# Workshop: Swapping Residues at a Nanobody–Acetyltransferase Interface

Target, an N-acetyltransferase from Actinomycetes (possibly one domain of a longer protein): MTSQGTEESGTSDVSVTNDEAGQQYTASLDGESVGTAAYERSGDSIVFTHTVVEPAAEGRGVGSALVRHALDEAREQQLTVVPKCQFVAAYIERHPEYQDLTN

Starting binder, a nanobody of 116 residues: EVQLQASGGGLVQAGGSLRLSCAASRSLLGVFFLGWYRQAPGKQRELVASIFDDGETYYPDSVKGRFAISRDNAENTVYLQMNSLKPEDTAVYYCNTMLFRSRDFWGQGTQVTVSS

Structure prediction before any mutation:
Amino acid sequence: MTSQGTEESGTSDVSVTNDEAGQQYTASLDGESVGTAAYERSGDSIVFTHTVVEPAAEGRGVGSALVRHALDEAREQQLTVVPKCQFVAAYIERHPEYQDLTN
Amino acid sequence: EVQLQASGGGLVQAGGSLRLSCAASRSLLGVFFLGWYRQAPGKQRELVASIFDDGETYYPDSVKGRFAISRDNAENTVYLQMNSLKPEDTAVYYCNTMLFRSRDFWGQGTQVTVSS
Repeated sequence: MTSQGTEESGTSDVSVTNDEAGQQYTASLDGESVGTAAYERSGDSIVFTHTVVEPAAEGRGVGSALVRHALDEAREQQLTVVPKCQFVAAYIERHPEYQDLTN
Repeated sequence: EVQLQASGGGLVQAGGSLRLSCAASRSLLGVFFLGWYRQAPGKQRELVASIFDDGETYYPDSVKGRFAISRDNAENTVYLQMNSLKPEDTAVYYCNTMLFRSRDFWGQGTQVTVSS
């Protein structure tokens, strides 16, 4: 059994949830929505199309939190990731633990 | 529109140091990604340093321990400190940023030449 530190990570101020009806991940700071990562499902694939962060929340790691959460969920669901969003693609390139999600 | 202007290149002997600067025409606070790339003649462009919006940095093995990226948000400037330079570091160096709402922006390059 390996310990997981997800509950006490240093990014606990950013909360990310999946808005499945809207087909987007949503980031919140202090209860306010501050960003989204939009996707389209296609069979066993998830296509990330664009990422938006509110100007007032920029520079606070919201973009990275959105992408990291979305990729972790894609792995849990055994989805293939198609990174049409340049930000998702850039994150994967610099985080080898996610590179196996793309074929 | 973001204009990026890279400077600080030049001729230096092997073992020497240079610091490159990339001045932006507007705030860099909102960007997702800041990076430095280089391209030698006949080679593909390669990433040599980056910072994401959470402050995490990345360096490929070829420069790790020798190069350091930093930024000064008050001055809208990104820096690349290059130490222990080798002739194989000779290249044109470019800075780049990615915005959340649109496209990448690239600076003009600055030449670094390292002589033995």

Residues are numbered straight along each chain, not by an antibody scheme. The target's site combines helix residues (Pro55, Val62 to Ser64, Val67, Arg68, Gln86, Phe87, Ala90, Tyr91, Arg94), the strand residue Val53, and loop residues (Thr11, Glu58 to Gly61, His95). It therefore offers greasy patches, exposed backbone and two arginines. The binder meets it with all three CDRs and two framework residues, Tyr37 and Leu47.

Structures and outcomes alike are computed by a model; no assay stands behind any of them. The starting binder is the first template. A swap that improves the prediction is carried into the next template; any other is dropped.

**Round 1.**

Problem: In CDR1, the binder's Phe33 packs against the target's Arg94. Is binding impaired by F33G?

Solution: Yes, the model predicts severe impairment, so Phe33 stays. It finds no reliable placement for Gly33. Glycine has no side chain to lay against Arg94, which probably accounts for the loss.

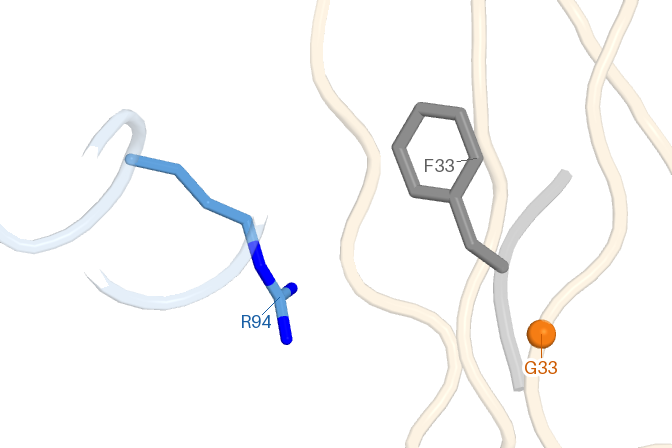
Close-up of F33G near the target's Arg94, with the old side chain in gray, the new one in orange and the target in blue. In every panel, a dashed line is a polar contact in that particular model; a bond that most other predictions lack is treated as absent in the text.

**Round 2.**

Problem: Asp53, in CDR2, bonds backbone to backbone with the target's Gly61 and packs on it. Its side chain also hydrogen-bonds to the backbone of Gly63 and Ser64 and to the Ser64 side chain. State whether D53L is favourable or unfavourable for binding.

Solution: Strongly unfavourable, by prediction, and Asp53 is kept. The model offers no trustworthy pose for Leu53. Leucine's side chain cannot hydrogen-bond, so the likely cost is the aspartate's polar links to Gly63 and Ser64.

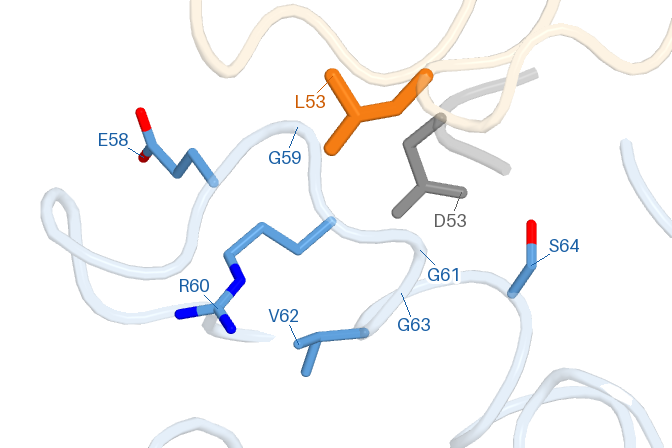
Close-up of D53L, the variant laid onto the earlier design's pose, with target residues Glu58 to Ser64.

**Round 3.**

Problem: Next door, Asp54 packs on the target's Ser64 and forms a salt bridge with its Arg68. Consider D54Q. Does it raise, lower, or preserve binding to the target?

Solution: It lowers predicted binding, and the template is unchanged. Where Gln54 sits is uncertain. Glutamine is similar in polarity but carries no charge, so it cannot replace the salt bridge to Arg68, a plausible reason for the drop.

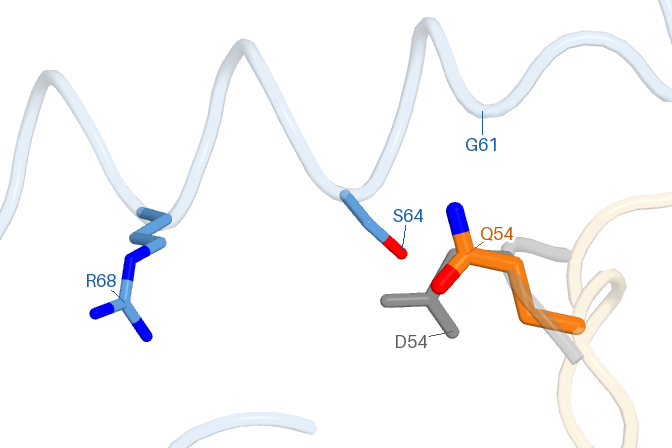
Close-up of D54Q with target residues Gly61, Ser64 and Arg68.

**Round 4.**

Problem: Two swaps arrive together, F33V/M98L. Phe33 packs on the target's Arg94; Met98, in CDR3, packs on Phe87 and Ala90. Is binding impaired by the pair?

Solution: Not at all; predicted binding is greatly enhanced, and both swaps enter the template. Val33 still packs on Arg94, while Leu98 now rests on Gln86 and Phe87. Elsewhere, the binder's Phe32 gains packing on Ser64 and its Ser50 a hydrogen bond to Arg94. Perhaps the smaller valine leaves more room around Arg94, but the pair was tried only as a pair, so neither swap can claim the gain.

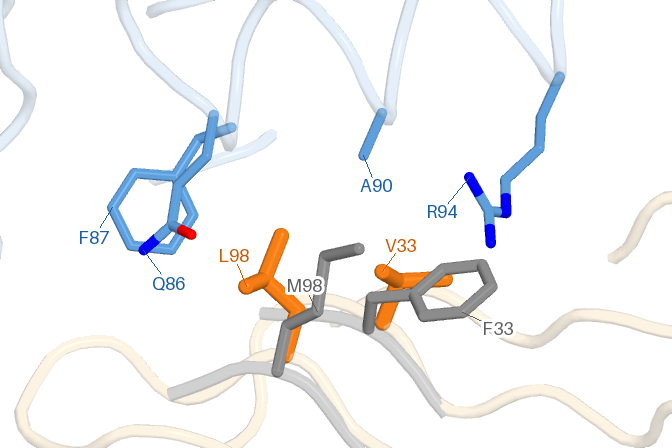
Close-up of F33V and M98L, the old binder laid onto the new pose, with target residues Gln86, Phe87, Ala90 and Arg94.

**Round 5.**

Problem: Leu98 now packs on the target's Gln86 and Phe87. State whether L98Q is favourable or unfavourable for binding.

Solution: Unfavourable, the model expects, so Leu98 remains. Gln98 packs on Ala90 instead, and the binder's Phe100 loses its packing on Val53, Glu58 and Gly63. A polar side chain is probably a poor replacement for leucine beside the greasy Phe87.

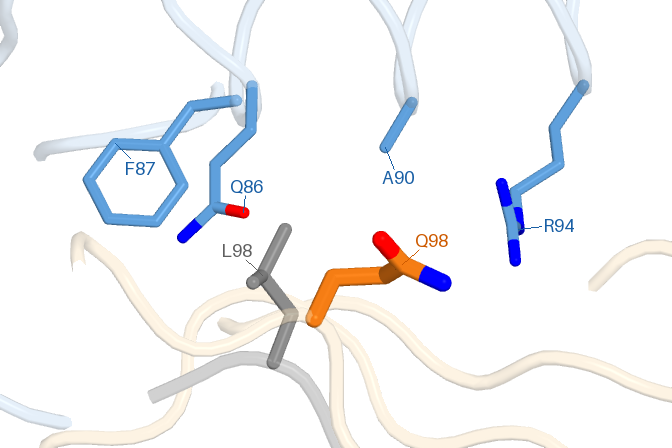
Close-up of L98Q with target residues Gln86, Phe87, Ala90 and Arg94.

**Round 6.**

Problem: Towards the end of CDR3, Arg101 packs on the target's Pro55 and forms a salt bridge with its Glu58. Consider R101Y. Does it raise, lower, or preserve binding to the target?

Solution: It lowers predicted binding; Arg101 is retained. Tyr101 keeps no lasting contact with the target, and Phe100 lets go of Gly63. Tyrosine lacks the positive charge that pairs with Glu58, which may explain the result.

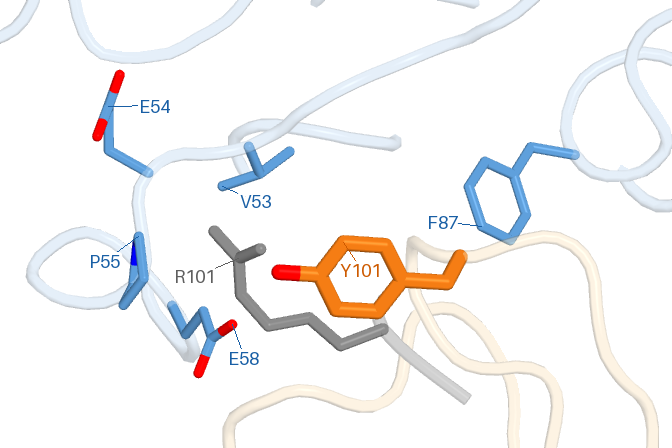
Close-up of R101Y with target residues Val53, Glu54, Pro55, Glu58 and Phe87.

**Round 7.**

Problem: Asp54 returns, now packing on the target's Thr11 and Ser64 and still bridged to Arg68. Is binding impaired by D54E, which keeps the negative charge but lengthens the side chain?

Solution: Yes, badly impaired in the prediction, and Asp54 stays. Glu54 packs on Ser64, but the model shows no salt bridge to Arg68. Also gone are Phe32's packing on Tyr91, Asp53's backbone bond with Gly61 and Arg101's packing on Pro55. Charge alone seems insufficient here; the extra length probably fits less well.

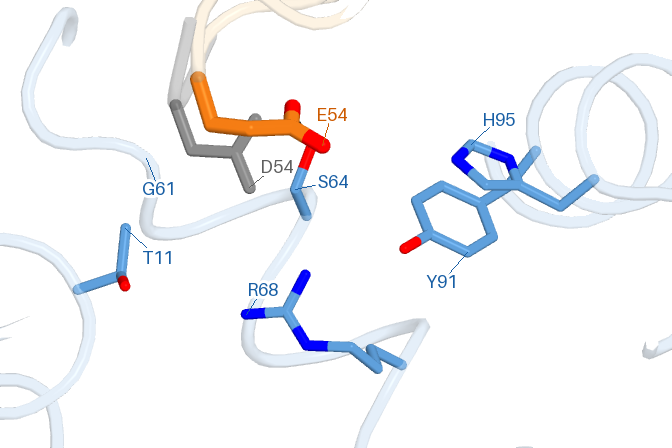
Close-up of D54E with target residues Thr11, Gly61, Ser64, Arg68, Tyr91 and His95.

**Round 8.**

Problem: D53Y/L99S pairs a busy position with a quiet one. Asp53 holds its bonds to the target's Gly61, Gly63 and Ser64; Leu99, in CDR3, makes only slight contact with Gln86 and Phe87. State whether the pair is favourable or unfavourable for binding.

Solution: Strongly unfavourable, as computed, and neither swap is kept. The model cannot place either new residue with confidence. Tyrosine is far bulkier than aspartate and carries no negative charge, so it may not fit Asp53's role, though the pairing leaves the blame unassigned.

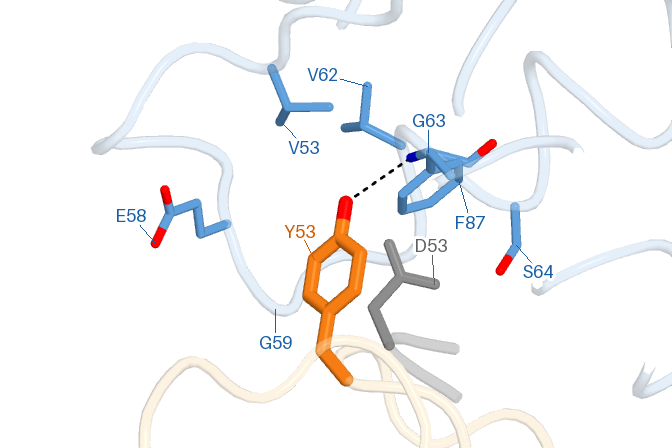
Close-up of D53Y with target residues Val53, Glu58, Gly59, Val62, Gly63, Ser64 and Phe87.

**Round 9.**

Problem: At the edge of CDR2, Tyr58 packs on the target's Arg94 and Pro96. Consider Y58V. Does it raise, lower, or preserve binding to the target?

Solution: It raises predicted binding, and Val58 joins the template. The smaller residue gives up Pro96 but still packs on Arg94. Meanwhile, Asp53's side chain gains a hydrogen bond to the backbone of Val62. That bond may help, but the contacts do not settle the reason.

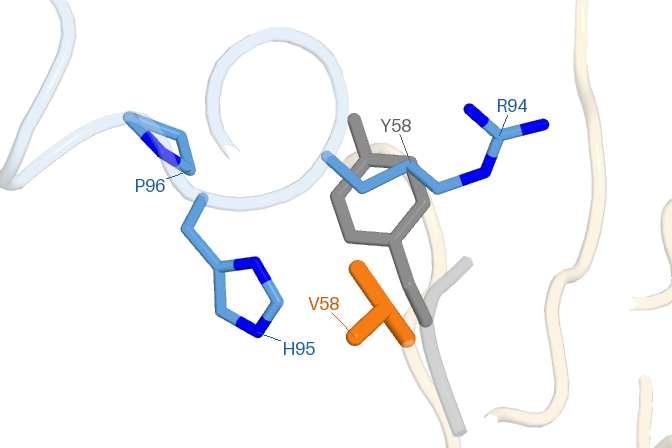
Close-up of Y58V with target residues Arg94, His95 and Pro96.

**Round 10.**

Problem: L29T/V33W changes CDR1 twice. Leu29 bonds backbone to backbone with the target's Gly59, and Val33 packs on Arg94. Is binding impaired by the pair?

Solution: Yes, heavily, according to the model; Leu29 and Val33 both stay. Thr29 keeps the backbone bond and Trp33 still packs on Arg94. However, Ser50 loses both its hydrogen bond to Arg94 and its packing there, and Asp53 loses Val62. Bulky tryptophan may crowd Ser50 away from the arginine, though the two swaps are not separated.

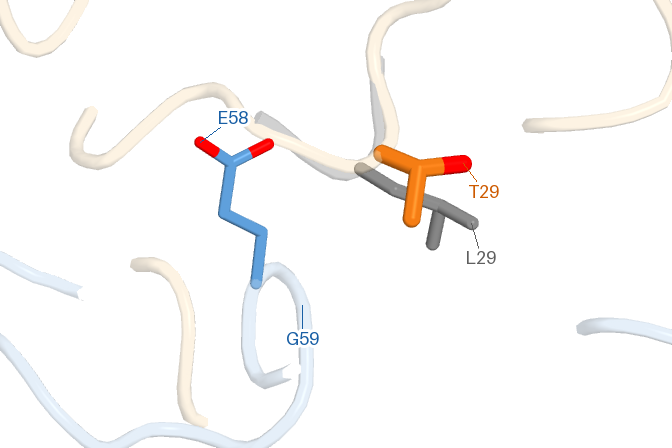
Close-up of L29T with target residues Glu58 and Gly59.

**Round 11.**

Problem: F32L/F100W alters two aromatic residues. Phe32 packs on the target's Gly63, Ser64, Phe87 and Tyr91; Phe100 packs on Val53, Glu58, Gly63 and Phe87. State whether the pair is favourable or unfavourable for binding.

Solution: Very unfavourable in the prediction, and both phenylalanines remain. Leu32 reaches only Phe87, and Trp100 holds no steady contact. Phe52 picks up Phe87, but Val33 loses Arg94, Asp53 loses Val62 and Arg101 loses Pro55. Tryptophan is probably too large for the space Phe100 fills; how much Leu32 adds to the damage is unknown.

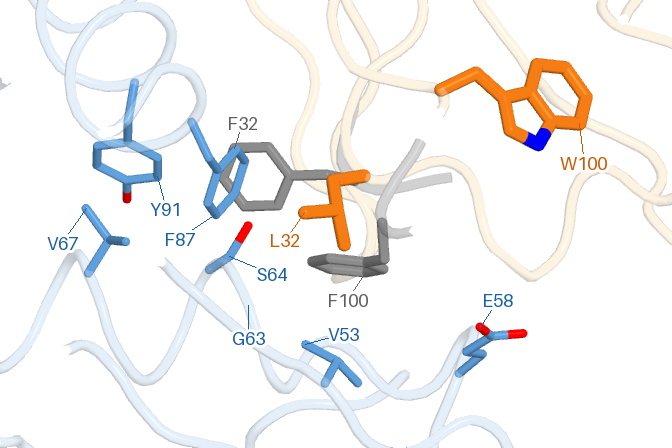
Close-up of F32L and F100W with target residues Val53, Glu58, Gly63, Ser64, Val67, Phe87 and Tyr91.

**Round 12.**

Problem: F32L appears again, now within L29A/F32L. Leu29 contributes its backbone bond to the target's Gly59, and Phe32 its packing on Gly63, Ser64, Phe87 and Tyr91. Does the pair raise, lower, or preserve binding to the target?

Solution: It lowers predicted binding by a wide margin, so the template stands. Neither new residue has a dependable position. Both swaps shrink a hydrophobic side chain, and leucine lacks phenylalanine's aromatic ring, so lost packing is a reasonable suspicion. Which swap matters more cannot be told.

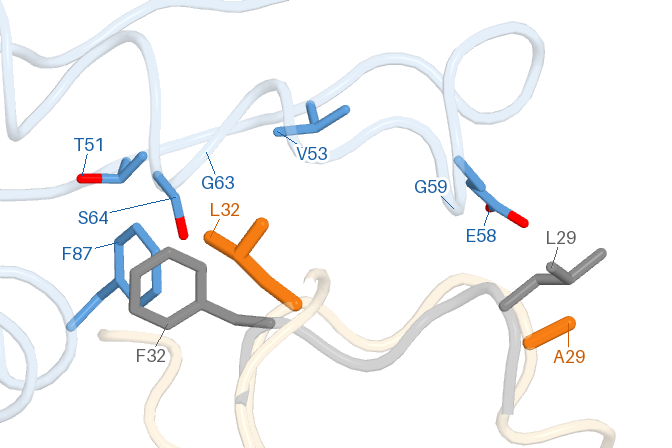
Close-up of L29A and F32L with target residues Thr51, Val53, Glu58, Gly59, Gly63, Ser64 and Phe87.

**Round 13.**

Problem: Leu98, packed on the target's Gln86 and Phe87, is tested with a small polar residue. Is binding impaired by L98S?

Solution: Yes, impaired, the model predicts, and Leu98 is retained. Ser98 makes only a marginal contact, with Arg94. Asp53 loses Val62, Phe100 loses Gly63 and Arg101 loses Pro55. Serine is too small and polar to replace leucine's greasy surface, the likeliest reason for the decline.

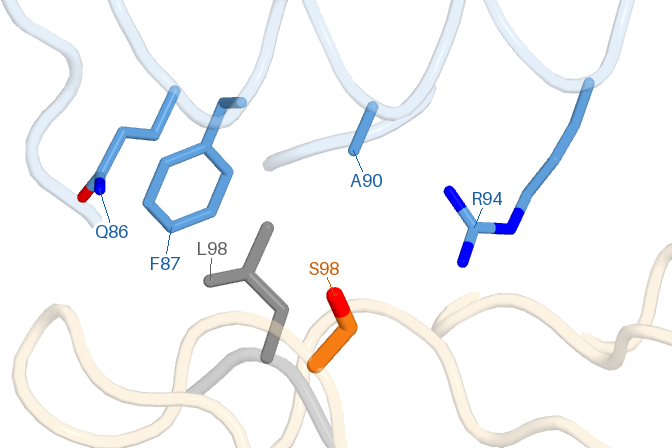
Close-up of L98S with target residues Gln86, Phe87, Ala90 and Arg94.

**Round 14.**

Problem: Leu99 has just a glancing contact with the target's Phe87. State whether L99D, which brings in a negative charge, is favourable or unfavourable for binding.

Solution: Neither; it looks neutral in the prediction, and the template keeps Leu99. Asp99 has the same faint contact with Phe87. Leu29 gains packing on Gly59, while Asp53 loses Val62, Phe100 loses Glu58 and Arg101 loses Pro55. A residue that touches so little probably has little to lose. The round also cautions against reading too much into any single lost contact.

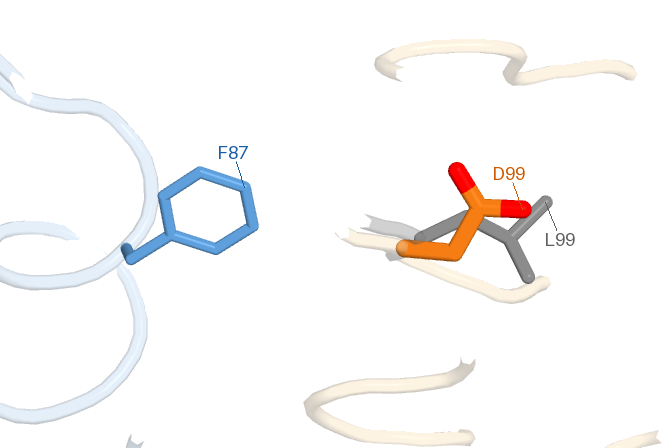
Close-up of L99D with the target's Phe87.

**Round 15.**

Problem: S50A/F100Y removes one hydroxyl and adds another. Ser50, in CDR2, hydrogen-bonds to the target's Arg94 and packs on it; Phe100 packs on Val53, Glu58, Gly63 and Phe87. Does the pair raise, lower, or preserve binding to the target?

Solution: It lowers predicted binding greatly, and both original residues stay. Tyr100 keeps all of Phe100's packing and adds a hydrogen bond to the backbone of Gly63. Ala50, however, hardly meets Arg94, and Val33 and Leu47 lose their packing there; Asp53 also loses Val62. Alanine's side chain cannot hydrogen-bond, so the weakened hold on Arg94 is a likely factor, though the pair does not prove it.

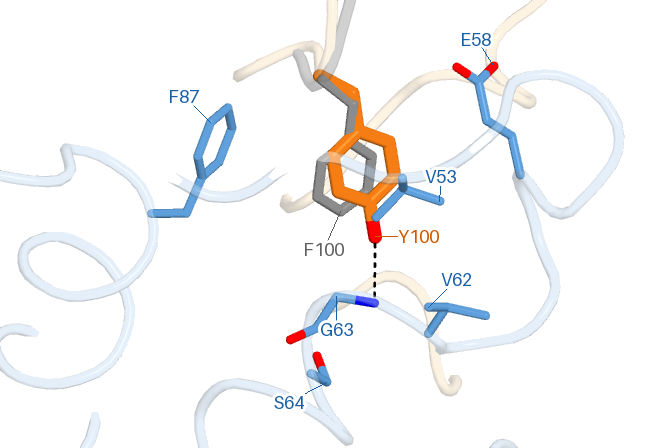
Close-up of F100Y with target residues Val53, Glu58, Val62, Gly63, Ser64 and Phe87.

**Round 16.**

Problem: Phe52, in CDR2, packs on the target's Tyr91, Arg94 and His95. Is binding impaired by F52Y, which adds only a hydroxyl to the ring?

Solution: Yes, and severely, in the model's estimate; Phe52 stays. Tyr52 packs on the same three residues, so its own contacts do not explain the fall. The changes lie elsewhere: Phe32 loses Tyr91, Ser50 loses its packing on Arg94 and Asp53 loses Val62. Perhaps the added polar group is unwelcome in this packed spot.

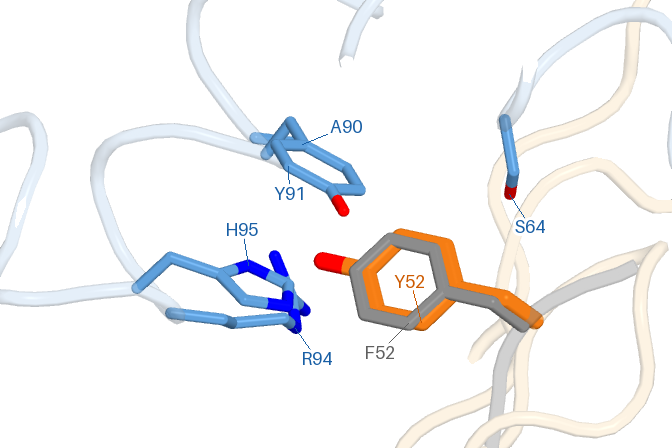
Close-up of F52Y with target residues Ser64, Ala90, Tyr91, Arg94 and His95.

**Round 17.**

Problem: Ser102, at the end of CDR3, has no lasting contact with the target. State whether S102G is favourable or unfavourable for binding.

Solution: Favourable, by prediction, and Gly102 enters the template. It touches the target no more than Ser102 did, and Phe32 even loses its packing on Tyr91. The contacts therefore give no explanation. Glycine is more flexible than serine, which might help CDR3 settle, but that is only a guess.

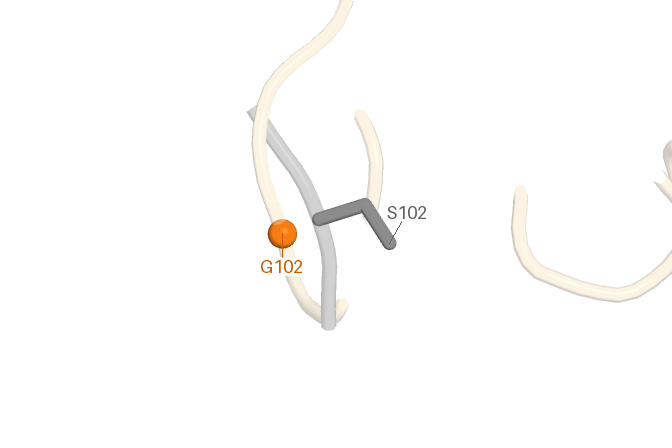
Close-up of S102G, where no target residue is close enough to be drawn.

**Round 18.**

Problem: Leu99, still only brushing the target's Phe87, is tried with a smaller, polar residue. Consider L99T. Does it raise, lower, or preserve binding to the target?

Solution: It preserves predicted binding, and Leu99 is left in place. Thr99 has the same faint contact with Phe87; Arg101 loses its packing on Pro55. As with L99D, a side chain at the margin seems to matter little.

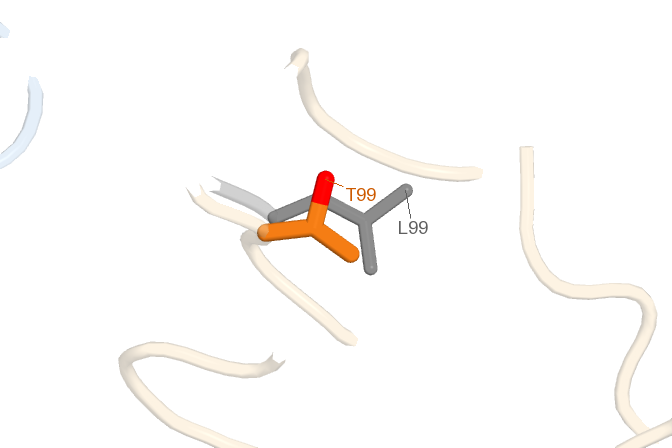
Close-up of L99T, where no target residue is close enough to be drawn.

**The finished template**

The best design is the template from round 17. It carries F33V, Y58V, M98L and S102G, and is predicted to bind far better than the starting binder.

Final binder: EVQLQASGGGLVQAGGSLRLSCAASRSLLGVFVLGWYRQAPGKQRELVASIFDDGETVYPDSVKGRFAISRDNAENTVYLQMNSLKPEDTAVYYCNTLLFRGRDFWGQGTQVTVSS

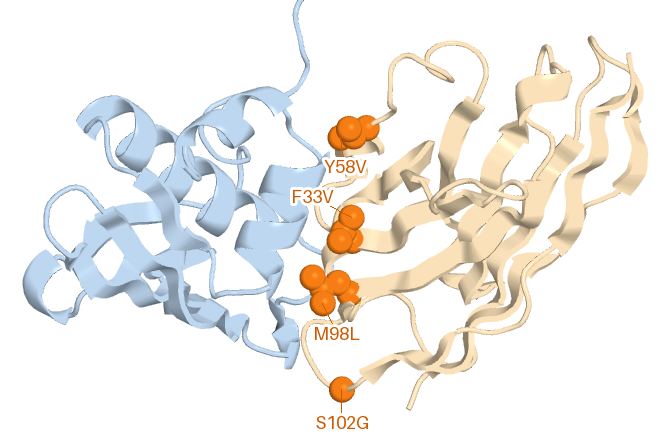
The whole final complex, with the target in pale blue, the binder in pale orange and the side chains that differ from the start as orange spheres.

**What this target wants from a binder**

The predictions favour a binder that surrounds the target's Arg94. In the final model Val33, Tyr37, Leu47, Ser50, Phe52 and Val58 all meet it. Position 33 suits a mid-sized hydrophobic residue: glycine does badly, and tryptophan does badly in a pair. Position 58 does better with valine than with tyrosine. Phenylalanine is favoured at 52, where even an added hydroxyl is costly. Serine at 50 looks useful, though its replacement was tested only alongside another swap.

Beside Arg94, the target's Gly61 to Ser64 stretch calls for aspartate at 53, which can hydrogen-bond to exposed backbone. Its neighbour Arg68 calls for aspartate at 54, where both charge and length appear to count: neither glutamine nor glutamate is an adequate stand-in.

Around Phe87, the predictions favour leucine at 98, with polar glutamine and serine both avoided. Phenylalanine looks best at 32 and 100, but every alternative there came in a pair, so that advice is less certain. Arginine at 101 is preferred to tyrosine; it packs on Pro55 in the final model, although its earlier salt bridge to Glu58 is no longer seen.

Position 99 tolerates aspartate or threonine, making it a place to adjust other properties. Glycine at 102 helps for reasons the contacts do not reveal. Above all, avoid trading the aspartates for greasy or longer side chains, putting polar groups against Phe87, or crowding Arg94.